Client: The target is a YcgL domain-containing protein from a Halieaceae bacterium: MSECEPIEVDIYKTARRAETFLFVPAGVSPDAWPDGLADTFSPAERVMGLTLTAQQPLAAQPATEVMAAIKERGYFLQLPPNPISAVSPEESAEC

The starting binder is a nanobody: DVQLVESGGGLVQAGGSLGLSCAASGTIDSDGVMGWYRQAPGKQREMVATSLSPNLIIYADSAKGRFTISRDNAKNTVYLQMNSLKPEDTAVYYCNYKVFYSDGTSENYWGQGTQVTVSS

Where does it sit?

Consultant: On a site combining strands, including target I11, K13, F21, F23 and E45 to M48, with loops carrying E19, L58, A59, P80 and P81. Binder D31 in CDR1 pairs with target K13. In CDR2, binder L52, L56 and I58 cover hydrophobic surface around target F21 and M48, while F100 and S106 in CDR3 meet target E45. Numbering is sequential along each chain, not an antibody scheme. All structures and outcomes here are computed, and none is confirmed by experiment.

Client: Each round modifies the best design so far, the reference. What are P54→R and L56→F, both in CDR2, likely to do to binding?

Consultant: They're predicted to enhance it, so this becomes the reference. Binder L56 touches target F21 and L58; the larger phenylalanine also reaches F23, A59 and Q78. Binder R54 finds no lasting partner, where proline grazes target E19. Broader hydrophobic coverage may explain the gain, though the swaps aren't separated.

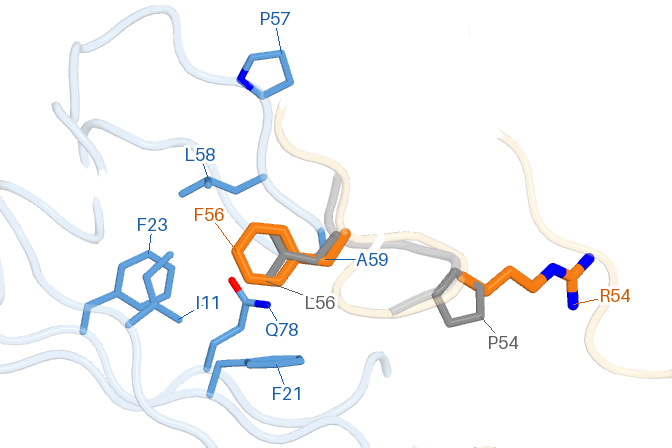
L56→F and P54→R near target F21, F23 and L58, with old side chains gray, new ones orange and target residues blue. Only one of the repeated predictions is pictured each time, with dashes for its possible hydrogen bonds; a bond that most other predictions lack is treated as absent in the text.

Client: How does the variant with D31→H, I57→P and D103→G stack up against the reference?

Consultant: Far behind in predicted binding, with no reliable placement on the target. Histidine removes the charge binder D31 uses to pair with target K13, a plausible cost. Binder I57 and D103 only skim the target, but proline could distort CDR2.

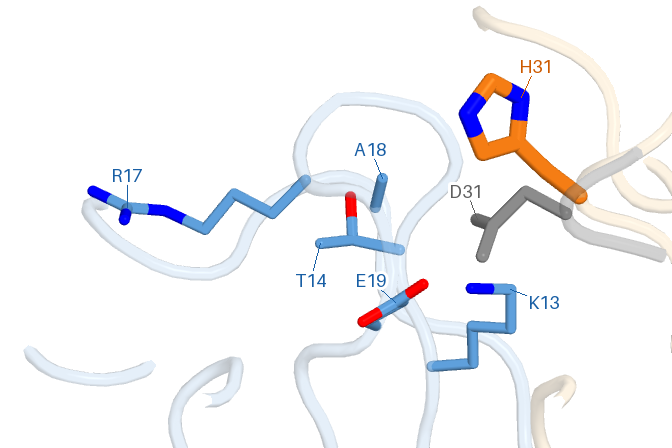
D31→H beside target K13, A18 and E19.

Client: Is the variant with D31→E, N55→K and I58→M a stronger binder?

Consultant: No, it's predicted to be much weaker, and its position is uncertain. Glutamate keeps the charge but is longer, perhaps too long for binder D31's hydrogen bonds to the backbone of target K13 and E19. The CDR2 swaps, near target A59 and M48, could equally be responsible.

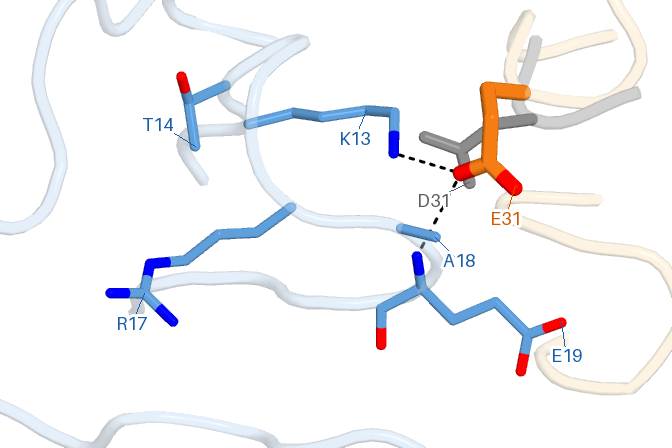
D31→E near target K13, A18 and E19.

Client: With V33→T and T105→A, is it going to bind the target worse?

Consultant: Yes, much worse in the model. Binder V33 in CDR1 rests on target V47; threonine, similar in shape but polar, hardly engages it. Alanine loses binder T105's faint contact with target E45, and neighboring S106 loses its hydrogen bond there. Binder D31 also ends up near the like-charged target E19.

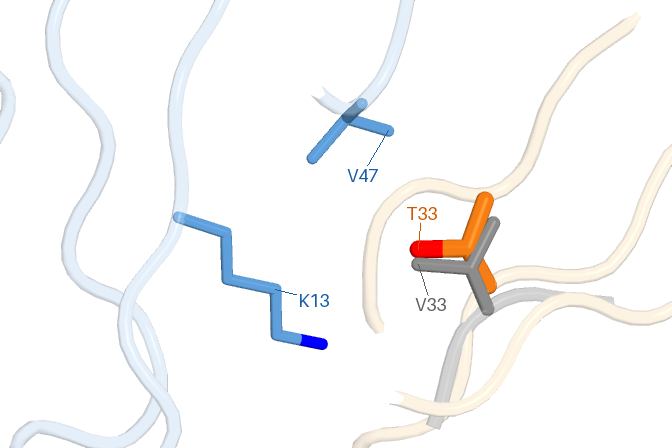
V33→T with target K13 and V47.

Client: Describe the binding consequence of F56→S, I58→M and D103→F.

Consultant: Decline, and a large predicted one. Serine trades binder F56's broad hydrophobic contact for a hydrogen bond to target Q78, probably a poor exchange. Binder M58 reaches target I11, F23 and L58 but leaves M48, as does binder L52. Binder F103 stays peripheral.

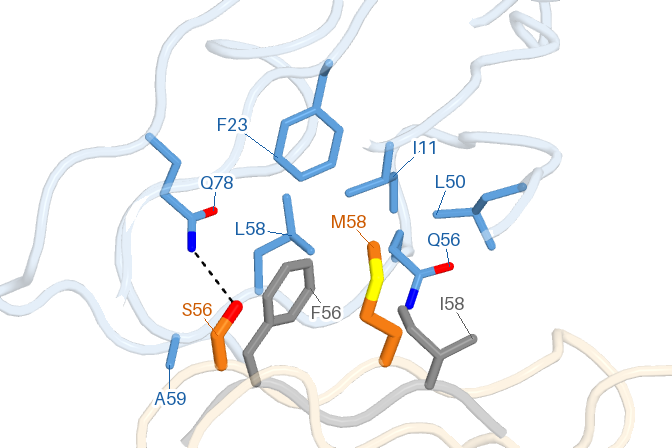
F56→S and I58→M among target F23, L50, L58 and Q78.

Client: What are N55→Y, F56→L and D103→S likely to do to binding?

Consultant: They're expected to strengthen it, and all are carried forward. Binder N55 only brushes target A59, whereas tyrosine lies against E19, A59, P80 and P81; aromatic rings often suit proline surfaces. Binder R54 now forms a salt bridge with target E19. These gains may outweigh the shorter reach of the restored leucine. Binder S103 remains at the edge.

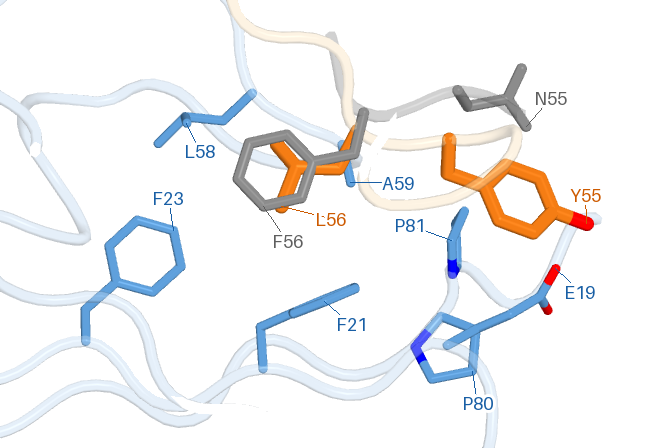
N55→Y and F56→L by target E19, F21, P80 and P81.

Client: How do R54→G and F100→P compare with that reference?

Consultant: Far behind, by prediction. Glycine gives up the salt bridge to target E19. Binder F100 spreads across target K13, E45 and V47, while proline scarcely reaches E45. Either loss could matter, and new contacts elsewhere don't appear to compensate.

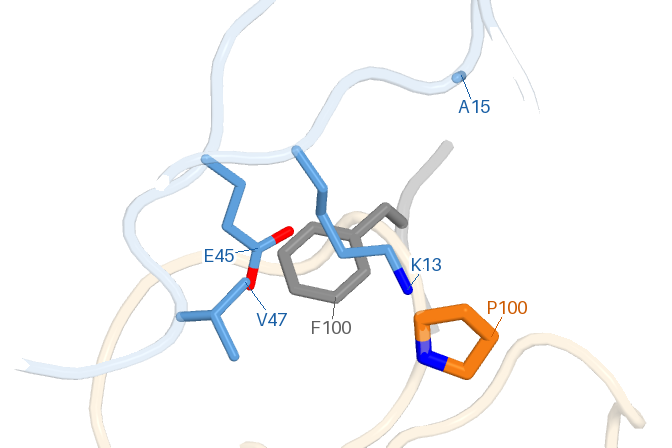
F100→P facing target K13, E45 and V47.

Client: Do S53→T, Y55→N and S103→D make a stronger binder?

Consultant: No, a weaker one is predicted. Binder T53 keeps serine's contacts with target E19 and F21, but asparagine gives up most of the tyrosine's coverage, and binder R54's salt bridge disappears. That fits a useful role for Y55, although position 103 reverts too.

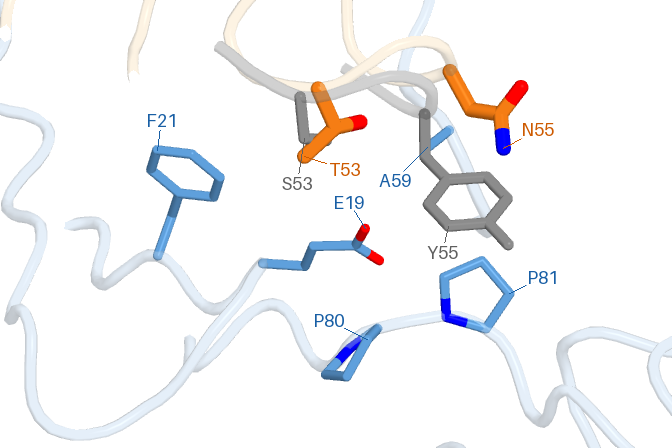
Y55→N and S53→T near target E19, F21 and P81.

Client: Is the variant with Y55→L, S103→M and G104→H going to bind worse?

Consultant: Yes, far worse, according to the model. Of the tyrosine's partners, leucine keeps only target P81, suggesting that hydrophobicity can't replace the ring's reach. The bulkier CDR3 residues still just skim the area around target P43.

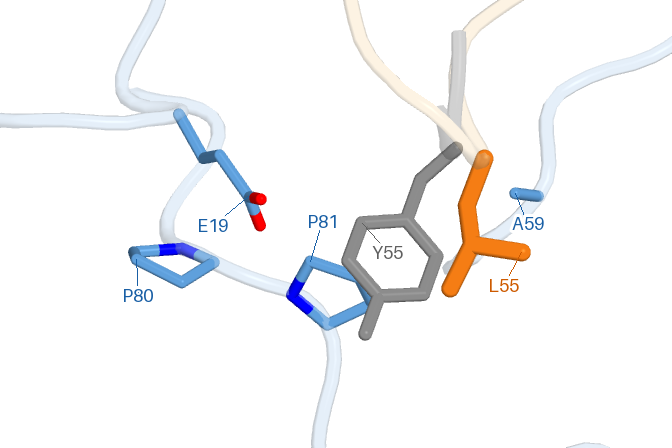
Y55→L with target E19, A59, P80 and P81.

Client: A verdict on the consequence of I58→P, F100→W and S106→I?

Consultant: Decline. The predicted drop is steep, and there's no trustworthy complex to inspect. Proline may disturb binder I58's seat on target M48 and L50, tryptophan may crowd F100's space, and isoleucine can't supply S106's side-chain hydrogen bond to target E45.

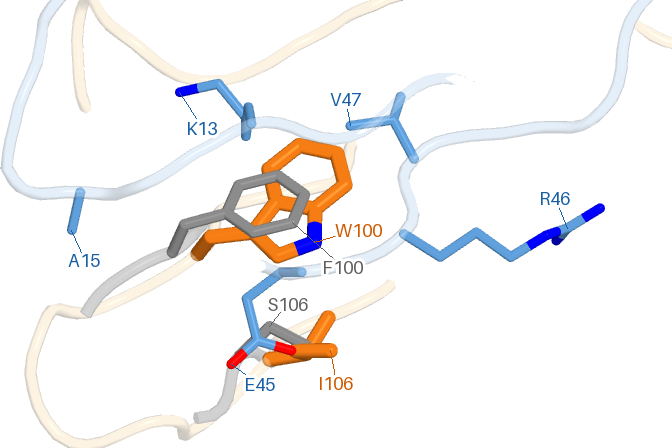
F100→W and S106→I near target K13, E45 and V47.

Client: What's the likely effect of L52→I, F100→Y and S106→R?

Consultant: Predicted binding falls sharply. Binder I52, branching closer to the backbone than leucine, gains target K13 but loses F21. Binder Y100 loses target V47. Arginine forfeits the hydrogen bond to target E45 without forming a salt bridge. Even conservative swaps seem to disturb the fit.

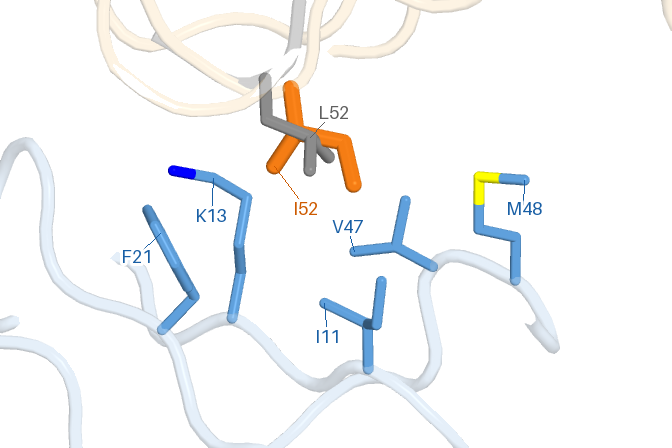
L52→I among target I11, K13, F21, V47 and M48.

Client: Where do S53→A, I58→P and S102→T stand against the reference?

Consultant: Well behind in the prediction. Binder P58 still touches target M48 and L50, and T102 stays marginal. Binder A53 loses target E19, and R54's salt bridge goes too. The contacts only partly explain so large a drop; backbone strain from proline is possible.

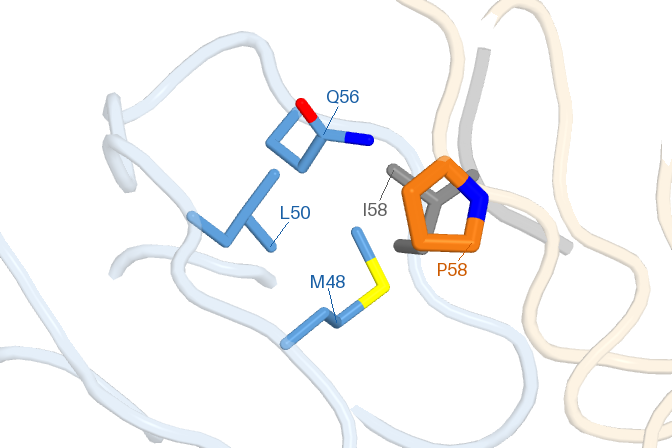
I58→P beside target M48, L50 and Q56.

Client: Is the variant with D31→V, G104→S and S106→M stronger?

Consultant: No, it's modelled as weaker. Valine loses all of binder D31's contacts, including the salt bridge to target K13. Binder M106 leans on target E45 instead of hydrogen bonding, and S104 settles against target P43. The added contact apparently doesn't repay the lost polar bonds.

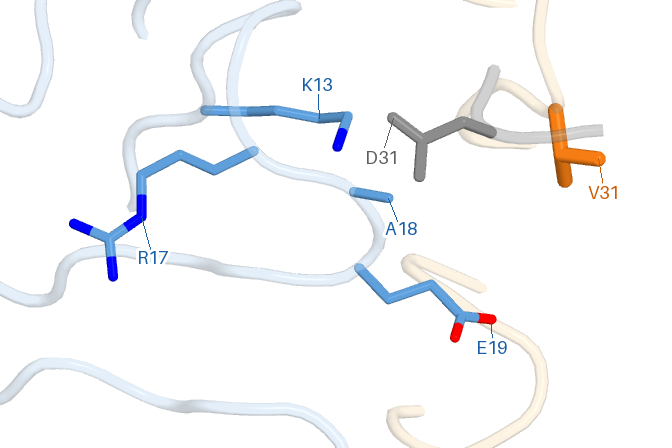
D31→V near target K13, A18 and E19.

Client: Will Y55→N, G104→L and T105→N bind worse?

Consultant: Yes, a large loss is expected. Binder N55 holds only target P81, and both S53 and R54 let go of target E19. Binder L104 gains contact with target P43, while N105 changes little. The drop exceeds that of the earlier Y55→N variant, so the accompanying swaps probably matter.

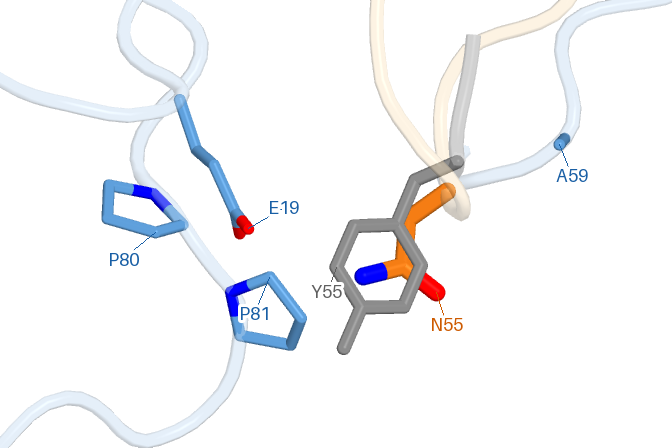
Y55→N opposite target E19, P80 and P81.

Client: What comes of R54→S, Y55→R and L56→Y?

Consultant: Decline, predicted to be severe. Binder Y56 covers more than leucine and hydrogen bonds to target Q78. However, S54 loses the salt bridge and R55 keeps only target P81, so neither holds E19. Binder L52 and I58 also leave target M48. One richer position evidently isn't enough.

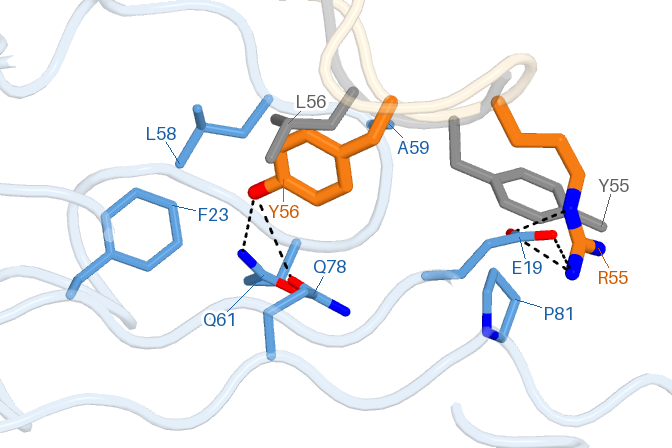
L56→Y and Y55→R near target E19, F23, Q78 and P81.

Client: What are F100→R, S102→A and S106→L likely to do?

Consultant: They're expected to diminish binding greatly; the model can't settle on an arrangement. Arginine replaces binder F100's ring with a positive charge near target K13, and leucine removes the hydroxyl that bonds to target E45. Both seem costlier than trimming the peripheral binder S102.

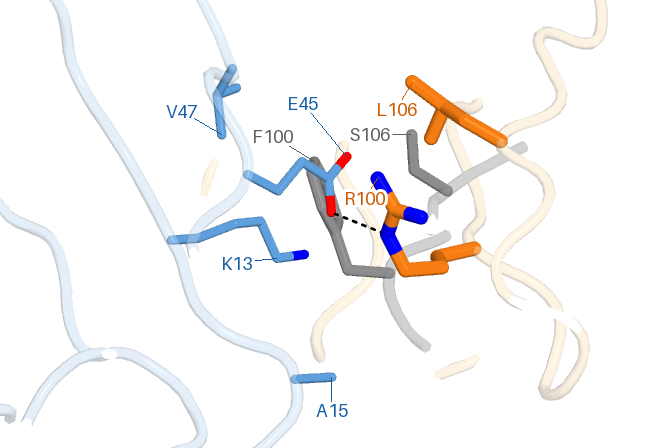
F100→R and S106→L by target K13, E45 and V47.

Client: How does the variant with D29→S, V33→I and K98→W stack up?

Consultant: Ahead in predicted binding, making it the reference. Binder I33 keeps target V47 and adds K13. In CDR3, K98 only grazes target V47, while tryptophan lies against both V47 and E45. Position 29 has no stable contact either way. Fuller coverage around target V47 is a plausible cause, although binder L52 loses that contact and T50 leaves target M48.

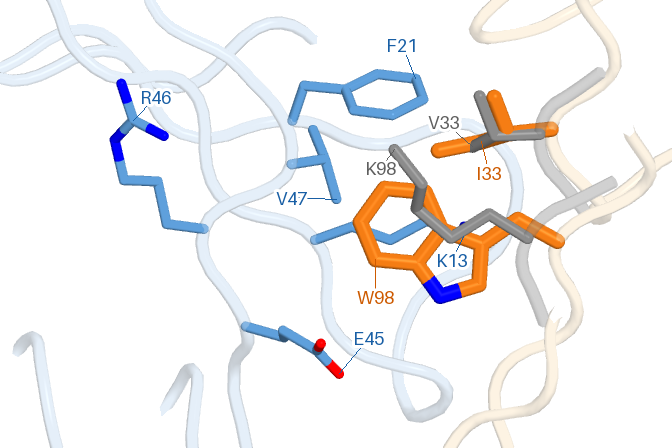
V33→I and K98→W around target K13, E45 and V47.

Client: Do L52→T, L56→G and I58→T give a stronger binder?

Consultant: No, a far weaker one is predicted, with no dependable binding geometry. The original side chains together cover target I11, F21, F23, M48, L50 and L58. Small or polar replacements presumably leave that hydrophobic patch poorly filled.

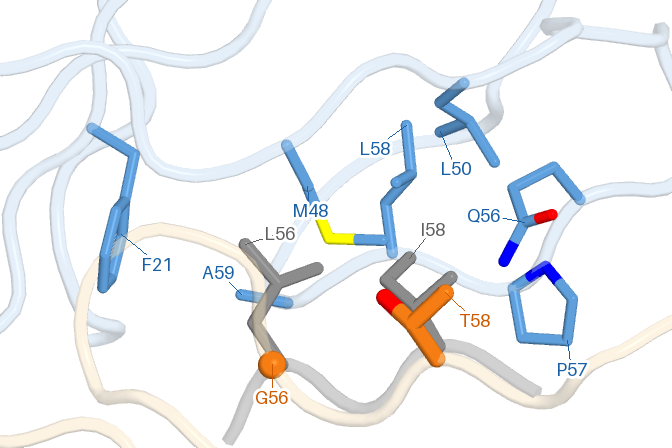
L56→G and I58→T near target F21, M48 and L50, with the variant laid onto the earlier design's pose.

Client: Is the variant with L52→I, L56→I and Y101→E going to bind worse?

Consultant: Yes, much worse by prediction, again without a credible placement. Both binder leucines touch target F21, and isoleucine may be the wrong shape there. Binder Y101 hardly meets target A15, but a new charge could affect CDR3, so the cause remains open.

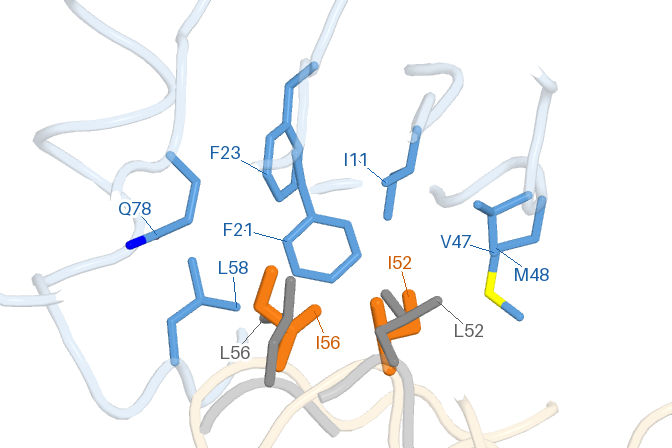
L52→I and L56→I around target I11, F21, F23 and L58.

Client: Which design comes out best overall?

Consultant: The one carrying D29→S, V33→I, P54→R, N55→Y, K98→W and D103→S, with leucine back at 56. Its modelled interface is confident, and its predicted binding is far better than the start's: DVQLVESGGGLVQAGGSLGLSCAASGTISSDGIMGWYRQAPGKQREMVATSLSRYLIIYADSAKGRFTISRDNAKNTVYLQMNSLKPEDTAVYYCNYWVFYSSGTSENYWGQGTQVTVSS

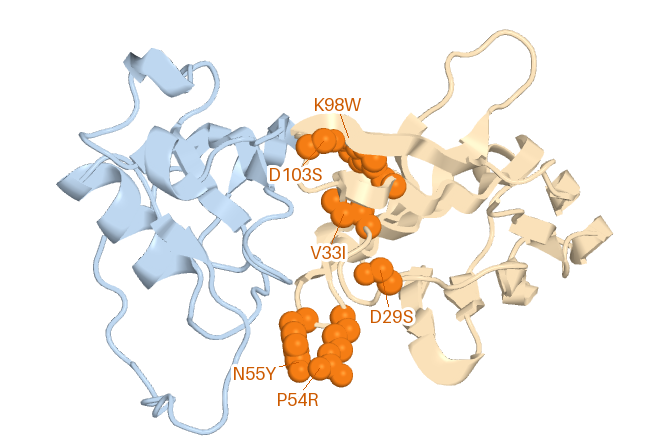
The final complex, target pale blue and binder pale orange, with side chains that differ from the start as orange spheres.

Client: So what does this target want from a binder?

Consultant: The predictions favor a hydrophobic center in CDR2: binder L52, leucine or phenylalanine at 56, and I58, covering target I11, F21, F23, M48, L50 and L58. Beside it, they favor aromatic Y55 against target P80 and P81, with S53 and positively charged R54 at target E19. Around target V47, they favor bulky nonpolar side chains at binder I33, W98 and F100. The polar anchors are short, acidic binder D31 at target K13, and the S106 hydroxyl at target E45.

They disfavor shrinking the hydrophobic center, putting proline at binder 58 or 100, and replacing D31, Y55, F100 or S106, even with similar residues where those appear. Extra bulk at binder 103 to 105 shows no benefit. Because the swaps always come in groups, each single-position preference remains an inference.